The target is a bacterial DUF4160 domain-containing protein.

Target sequence: MPTVLRIGPYRFFFYSNENAEPAHIHIQREKMLAKFWLKPVALASSTRFAPEELRKLEQLVVENRDTFLEAWNGYFSS

Starting nanobody binder, numbered sequentially along the chain: QVQLQESGGGLVQAGGSLRLSCAASGYTGIFDQEGWYRQAPGKEREFVAAIYGNGFAIFADSVKGRFTISRDNAKNTVYLQMNSLKPEDTAVYYCAADREVGGYVIEYWGQGTQVTVSS

Co-folded model of the target and the binder:
Amino acid sequence: MPTVLRIGPYRFFFYSNENAEPAHIHIQREKMLAKFWLKPVALASSTRFAPEELRKLEQLVVENRDTFLEAWNGYFSS
Amino acid sequence: QVQLQESGGGLVQAGGSLRLSCAASGYTGIFDQEGWYRQAPGKEREFVAAIYGNGFAIFADSVKGRFTISRDNAKNTVYLQMNSLKPEDTAVYYCAADREVGGYVIEYWGQGTQVTVSS
Repeated sequence: MPTVLRIGPYRFFFYSNENAEPAHIHIQREKMLAKFWLKPVALASSTRFAPEELRKLEQLVVENRDTFLEAWNGYFSS
Repeated sequence: QVQLQESGGGLVQAGGSLRLSCAASGYTGIFDQEGWYRQAPGKEREFVAAIYGNGFAIFADSVKGRFTISRDNAKNTVYLQMNSLKPEDTAVYYCAADREVGGYVIEYWGQGTQVTVSS
């Protein structure tokens, strides 16, 4: 579960075994989890996050999309 | 237990360079990820750069092309080389490391080192 980066209370990360899926990012805060696709940015799934918080997370994913794609491509191409 | 200690901060003129170090103690393995964050007065802490166990590195857009990151496994130390420094780079810089244990991620933080870039 390598971390890409942290913003506030959120940890943005991958699972190491997701090589077959389209590029995406996982987000954790405490027991709350979300998954966003990156091409284009869209919510894939969530657990325990409120809808307003999910809108905030989508904005953070949009703002950092290029960094997350760079990390995804660099991690899985090696 | 595990401790991270930053060093190398200080005062430098714009256009200058500094090298920050993050030495780890109390753990002899390789962290899953190590990185640098910074916090300017009145702002939230922001991501700067990270390096993975396989040597791949990522950077925030604001520092890409000016900063580089490297690891010396023999010294258990991560370096942040900061070139072409700008007043906007003024902040407290924090080292962070992640260790995966039993399906959980344990995060470690240093206490920070001040970097001040004067115009």

All structures and binding effects here are computed predictions that have not been tested by experiment.

## Design 1: Tyr52

What comes of changing tyrosine 52 to phenylalanine in the binder's CDR2 loop?

Result: The substitution is predicted to boost binding greatly, and this design becomes the current lead. Tyr52 rests against target Pro2 and Thr3 and hydrogen-bonds to the Thr3 backbone. Phe52 keeps Pro2 but trades Thr3 for Val4, Ala71 and Tyr75, suggesting that a ring without the hydroxyl settles better into this nonpolar patch. Binder Asn54 also gains packing and a backbone hydrogen bond with target Tyr75.

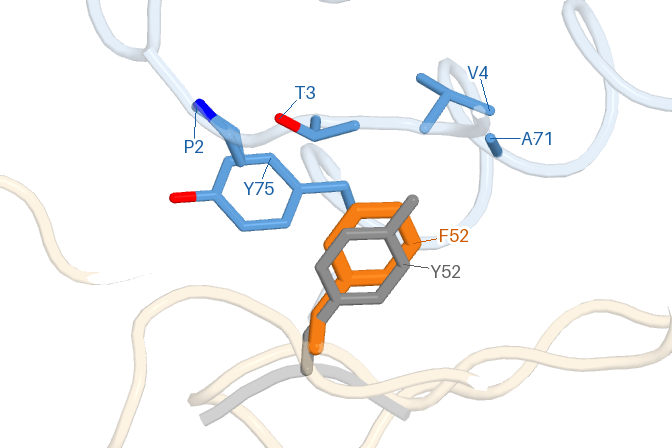
Tyrosine 52 (gray) to phenylalanine (orange), with target Pro2, Thr3, Val4, Ala71 and Tyr75 in blue. The close-ups each come from a single predicted structure, whose polar contacts are dashed; the text goes by what most predictions agree on, which may be fewer bonds.

## Design 2: Phe56

How does phenylalanine 56 to isoleucine, also in CDR2, fare?

Result: It comes out far behind in the prediction. Phe56 lies against Glu70 and Gly74 on a target helix, whereas the variant cannot be placed reliably. Glycine has no side chain, so it may leave a shallow surface that suits a flat ring.

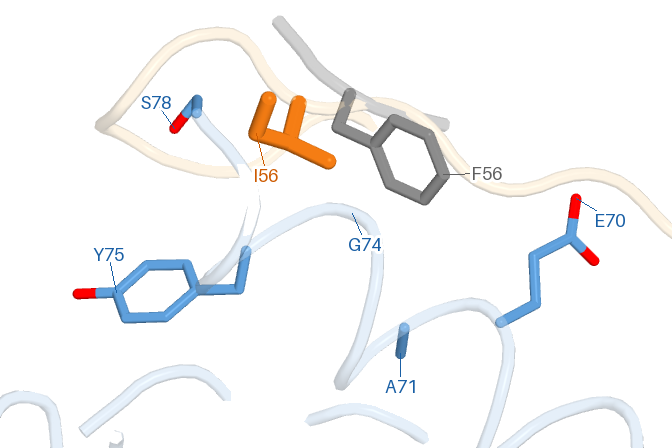
Phenylalanine 56 to isoleucine, near target Glu70, Ala71 and Gly74.

## Design 3: Gln33

What does glutamine 33 to threonine do in CDR1?

Result: This design strongly outperforms the current lead in silico and replaces it. Gln33 hydrogen-bonds to the target backbone at Thr3 and Val4. Thr33 gives up the Val4 bond but keeps its bond and packing with Thr3, while binder Glu100 gains packing against target Met1. A compact fit seems to matter more here than an extra hydrogen bond.

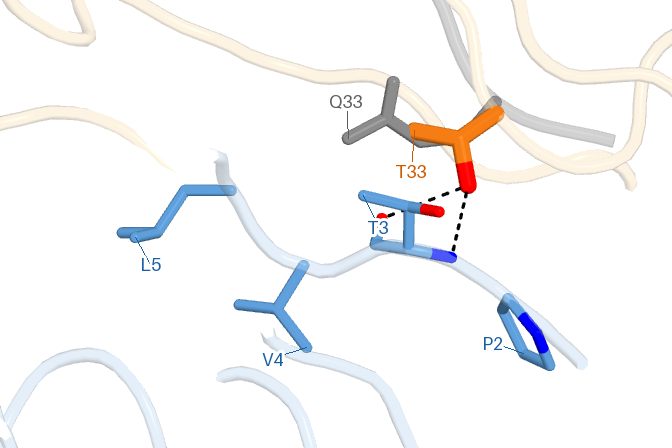
Glutamine 33 to threonine, beside target Pro2, Thr3, Val4 and Leu5.

## Design 4: Glu107

In CDR3, what follows from glutamate 107 to aspartate?

Result: The predicted effect is negative. Both acids pack against target Arg6 and form a salt bridge with it. The shorter aspartate may reach it less comfortably, but the contacts alone do not explain the drop.

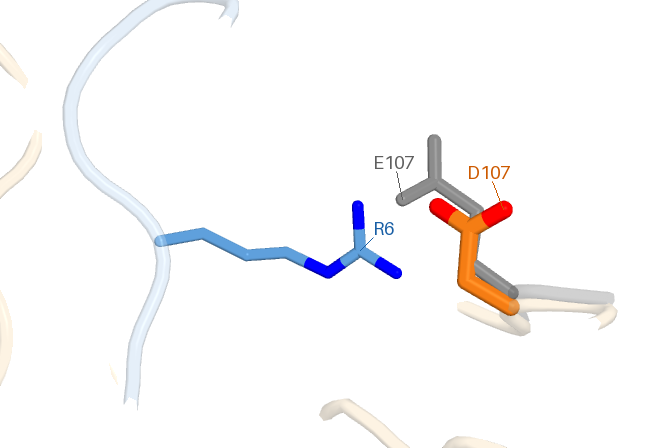
Glutamate 107 to aspartate, with target Arg6.

## Design 5: Gly53

Where does glycine 53 to serine, in CDR2, leave the binder?

Result: The prediction is essentially unchanged, and glycine stays. Neither residue makes lasting contact with the target. Neighboring Asn54 gains a hydrogen bond to the backbone of target Gly74, with no evident benefit.

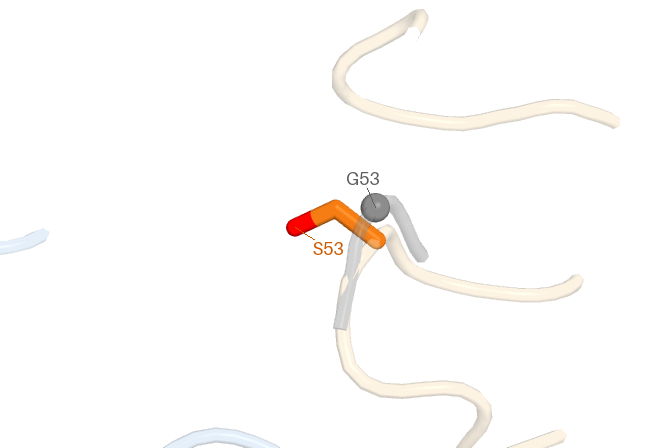
Glycine 53 to serine, with no target residue close enough to draw.

## Design 6: Phe56

With Thr33 now in the binder, what does phenylalanine 56 to isoleucine do?

Result: It underperforms badly in silico. The ring that covers target Glu70 and Gly74 is gone, and again no dependable bound arrangement emerges.

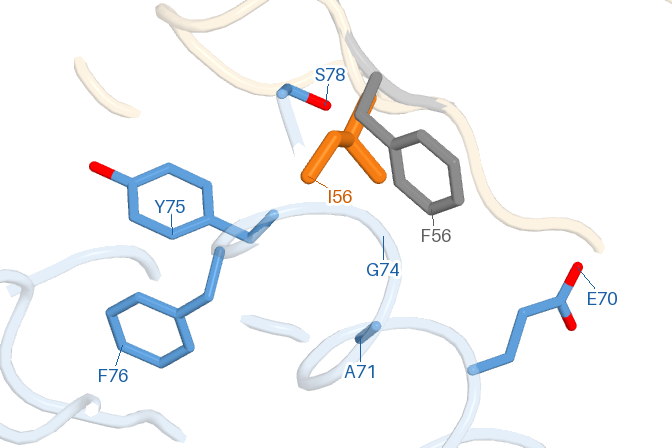
Phenylalanine 56 to isoleucine, overlaid on the current lead's pose near target Glu70 and Gly74.

## Design 7: Asn54

What is the effect of asparagine 54 to methionine in CDR2?

Result: The substitution is predicted to diminish binding sharply. Asn54 sits against target Tyr75 and hydrogen-bonds to its backbone. With methionine the binder shifts, Met54 only grazes target Gln59, and binder Glu100 loses its packing against target Met1. The amide's hydrogen bond may help hold the loop in position.

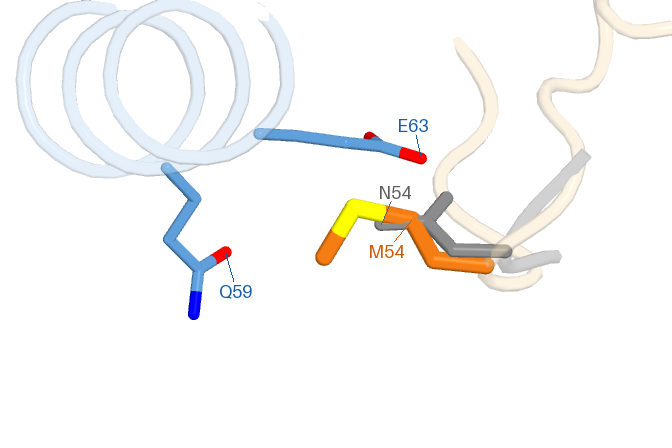
Asparagine 54 to methionine, with the old binder overlaid on the new pose near target Gln59 and Glu63.

## Design 8: Tyr104

How does the binder respond to tyrosine 104 to arginine in CDR3?

Result: The two designs come out about level in the prediction, so Tyr104 remains. Either side chain merely brushes target Met1, which may be why adding a charge matters so little.

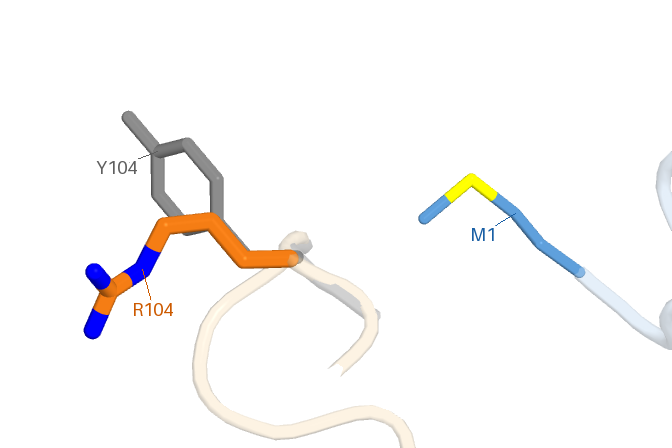
Tyrosine 104 to arginine, near target Met1.

## Design 9: Asp98

What about aspartate 98 to glutamine, in the same loop?

Result: This design falls behind in the prediction. Asp98 forms a hydrogen bond with target Thr3 and a salt bridge with Arg6. Neutral Gln98 makes neither and simply leans against Thr3, so the lost polar contacts are the likely cost.

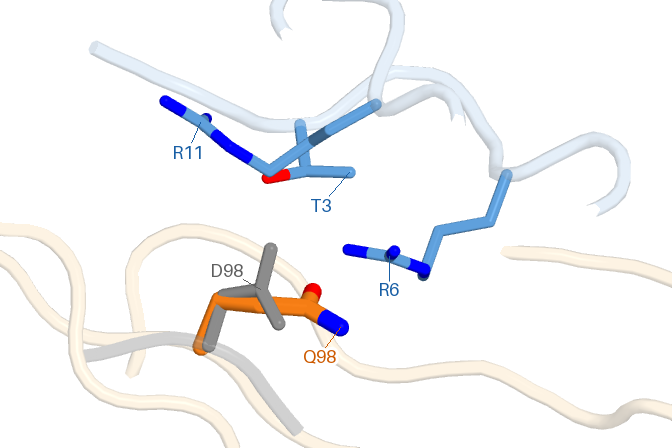
Aspartate 98 to glutamine, with target Thr3, Arg6 and Arg11.

## Design 10: Val105

How does valine 105 to asparagine, also in CDR3, compare?

Result: The predicted effect is positive, making this the current lead. Both residues nestle against target Met1 and Arg11, and binder Asp98 now adds packing with target Thr3. A polar amide may suit the charged surroundings of Arg11 better than valine does, though no new hydrogen bond appears.

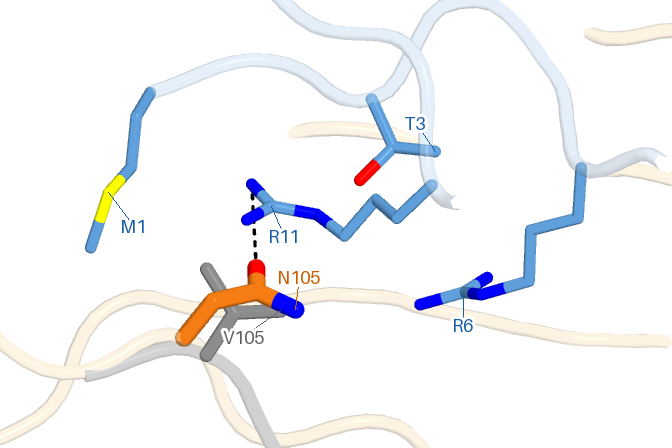
Valine 105 to asparagine, among target Met1, Thr3, Arg6 and Arg11.

## Design 11: Phe56

Back in CDR2, what does phenylalanine 56 to asparagine bring?

Result: Predicted binding drops steeply. Asn56 still meets target Gly74 but lacks the ring's contact with Glu70, so it probably covers too little of the helix. A new contact between binder Asp32 and target Pro2 does not compensate.

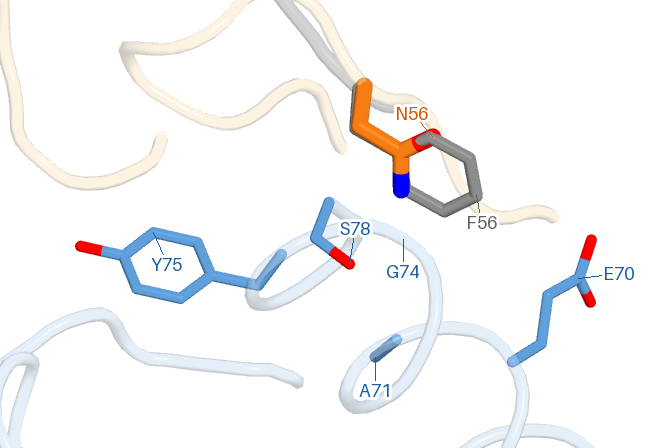
Phenylalanine 56 to asparagine, beside target Glu70, Gly74 and Tyr75.

## Design 12: Phe56

What happens with phenylalanine 56 to arginine?

Result: It underperforms the current lead by a wide margin in silico. Arg56 keeps only the contact with target Gly74 and forms no salt bridge with Glu70, despite their opposite charges. Binder Phe52 and Asn54 also lose their packing against target Pro2 and Tyr75, respectively.

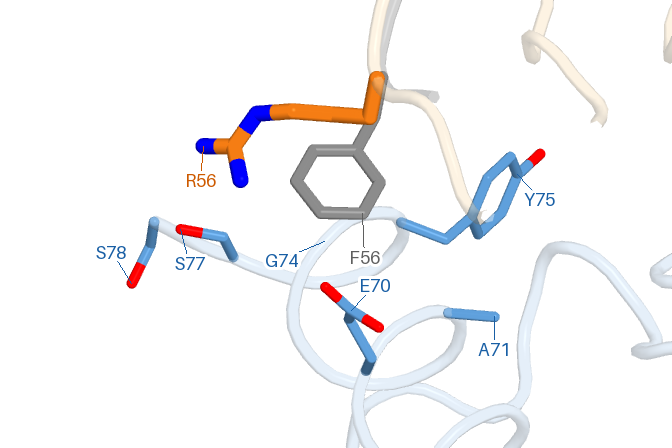
Phenylalanine 56 to arginine, near target Glu70, Gly74 and Tyr75.

## Design 13: Thr33

How does threonine 33 to histidine play out in CDR1?

Result: The predicted effect is strongly negative. Thr33 packs and hydrogen-bonds with target Thr3, while the histidine variant has no trustworthy placement. Its ring may be too bulky so close to the target backbone.

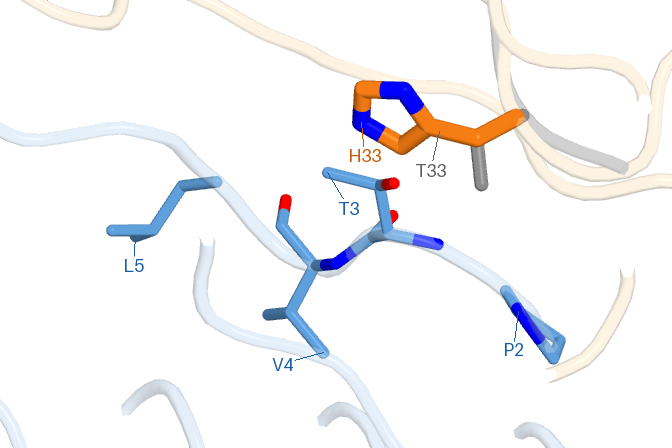
Threonine 33 to histidine, overlaid on the current lead's pose beside target Pro2 through Leu5.

## Design 14: Thr33

And what does threonine 33 to asparagine do?

Result: It trails far behind in the prediction. Asn33 keeps the contacts with target Thr3 and adds a backbone hydrogen bond to Val4, much as glutamine does. However, binder Asn54 and Glu100 lose packing against target Tyr75 and Met1, respectively. Threonine's branched shape may seat the binder better than either amide.

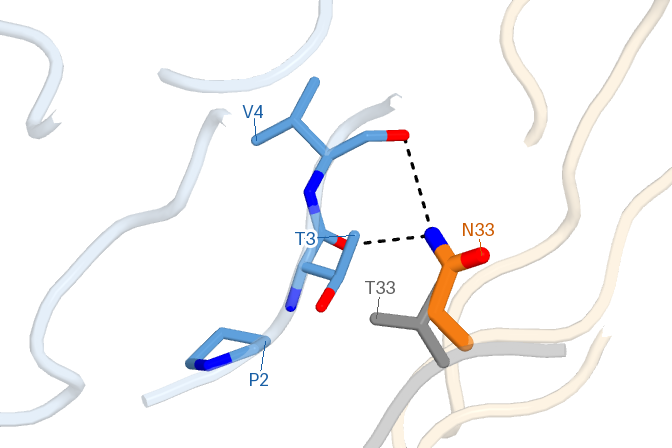
Threonine 33 to asparagine, with target Pro2, Thr3 and Val4.

## Design 15: Gly53

Now that the binder carries Asn105, how does glycine 53 to serine fare?

Result: It roughly ties in silico and is not kept. Ser53 skims target Tyr75, where glycine makes no lasting contact. Binder Asn54 again bonds to the backbone of target Gly74, and binder Asp32 meets target Pro2, to little apparent effect.

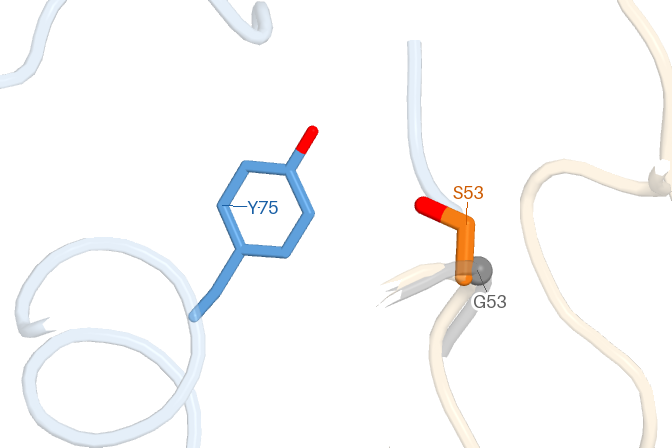
Glycine 53 to serine, near target Tyr75.

## Design 16: Phe56

What does phenylalanine 56 to isoleucine do in this background?

Result: Once more it is predicted to diminish binding greatly. Without the ring against target Glu70 and Gly74, the binder's position is uncertain. Being hydrophobic is apparently not enough at this site.

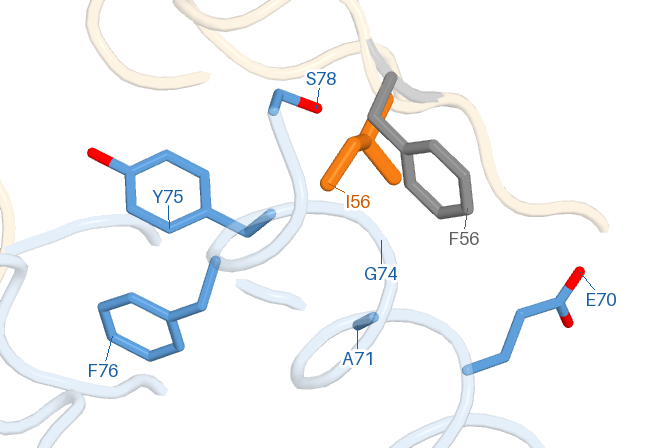
Phenylalanine 56 to isoleucine, superimposed on the current lead's pose by target Glu70, Gly74 and Tyr75.

## Design 17: Phe52

Where does phenylalanine 52 to arginine, in CDR2, land?

Result: It comes out far behind in the prediction. Phe52 now touches target Pro2, Val4, Phe14, Ala71 and Tyr75, whereas the variant yields no convincing complex. Burying a charge in this largely nonpolar patch is probably costly.

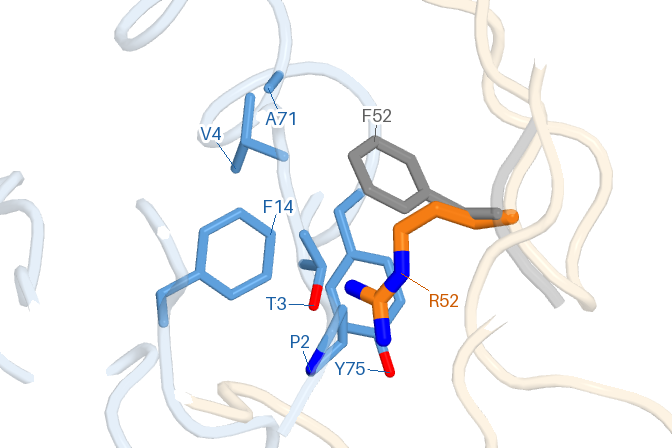
Phenylalanine 52 to arginine, overlaid on the current lead's pose among target Pro2, Val4, Phe14, Ala71 and Tyr75.

## Design 18: Tyr104

What comes of tyrosine 104 to phenylalanine in CDR3?

Result: The predicted effect is neutral, and the current lead stands. Both rings make only glancing contact with target Met1, so the hydroxyl seems to contribute little.

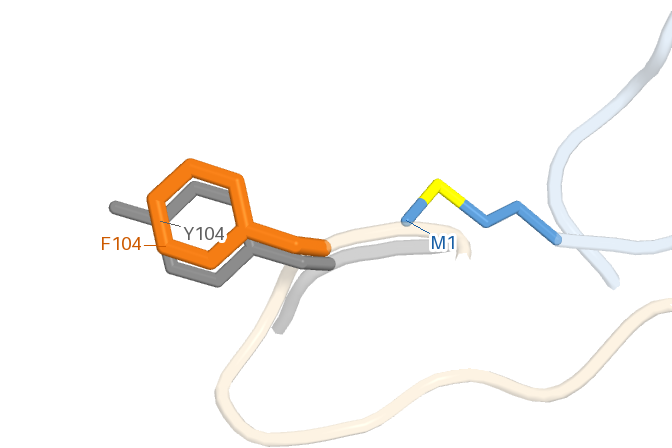
Tyrosine 104 to phenylalanine, beside target Met1.

## What the predictions favor

Design 10 is the best overall, far ahead of the start in silico and with a confidently modeled interface. It carries tyrosine 52 to phenylalanine, glutamine 33 to threonine and valine 105 to asparagine.

Final sequence: QVQLQESGGGLVQAGGSLRLSCAASGYTGIFDTEGWYRQAPGKEREFVAAIFGNGFAIFADSVKGRFTISRDNAKNTVYLQMNSLKPEDTAVYYCAADREVGGYNIEYWGQGTQVTVSS

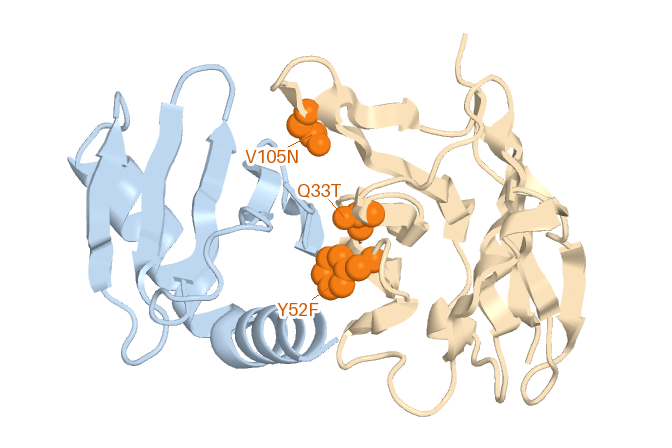
The final complex, with the target pale blue, the binder pale orange and the side chains that differ from the start as orange spheres.

The predictions favor phenylalanine at two binder positions: 52, in the nonpolar patch around target Val4 and Phe14, and 56, over the helix at Glu70 and Gly74. Small polar side chains suit the target's exposed backbone, with binder Thr33 bonding to Thr3 and Asn54 to Tyr75. In CDR3, they favor acidic Asp98 and Glu107 around target Arg6, and Asn105 beside target Met1 and Arg11.

The binder's Tyr37, Phe47, Ile58, Lys64 and Glu100 also contact the target, but their preferences are untested. Positions 53 and 104 tolerate the substitutions tried without a predicted gain.

The substitutions to avoid, according to the predictions, are those that remove the ring at 56, put arginine at 52, place histidine or an amide at 33, put methionine at 54, neutralize the acid at 98 or shorten the one at 107.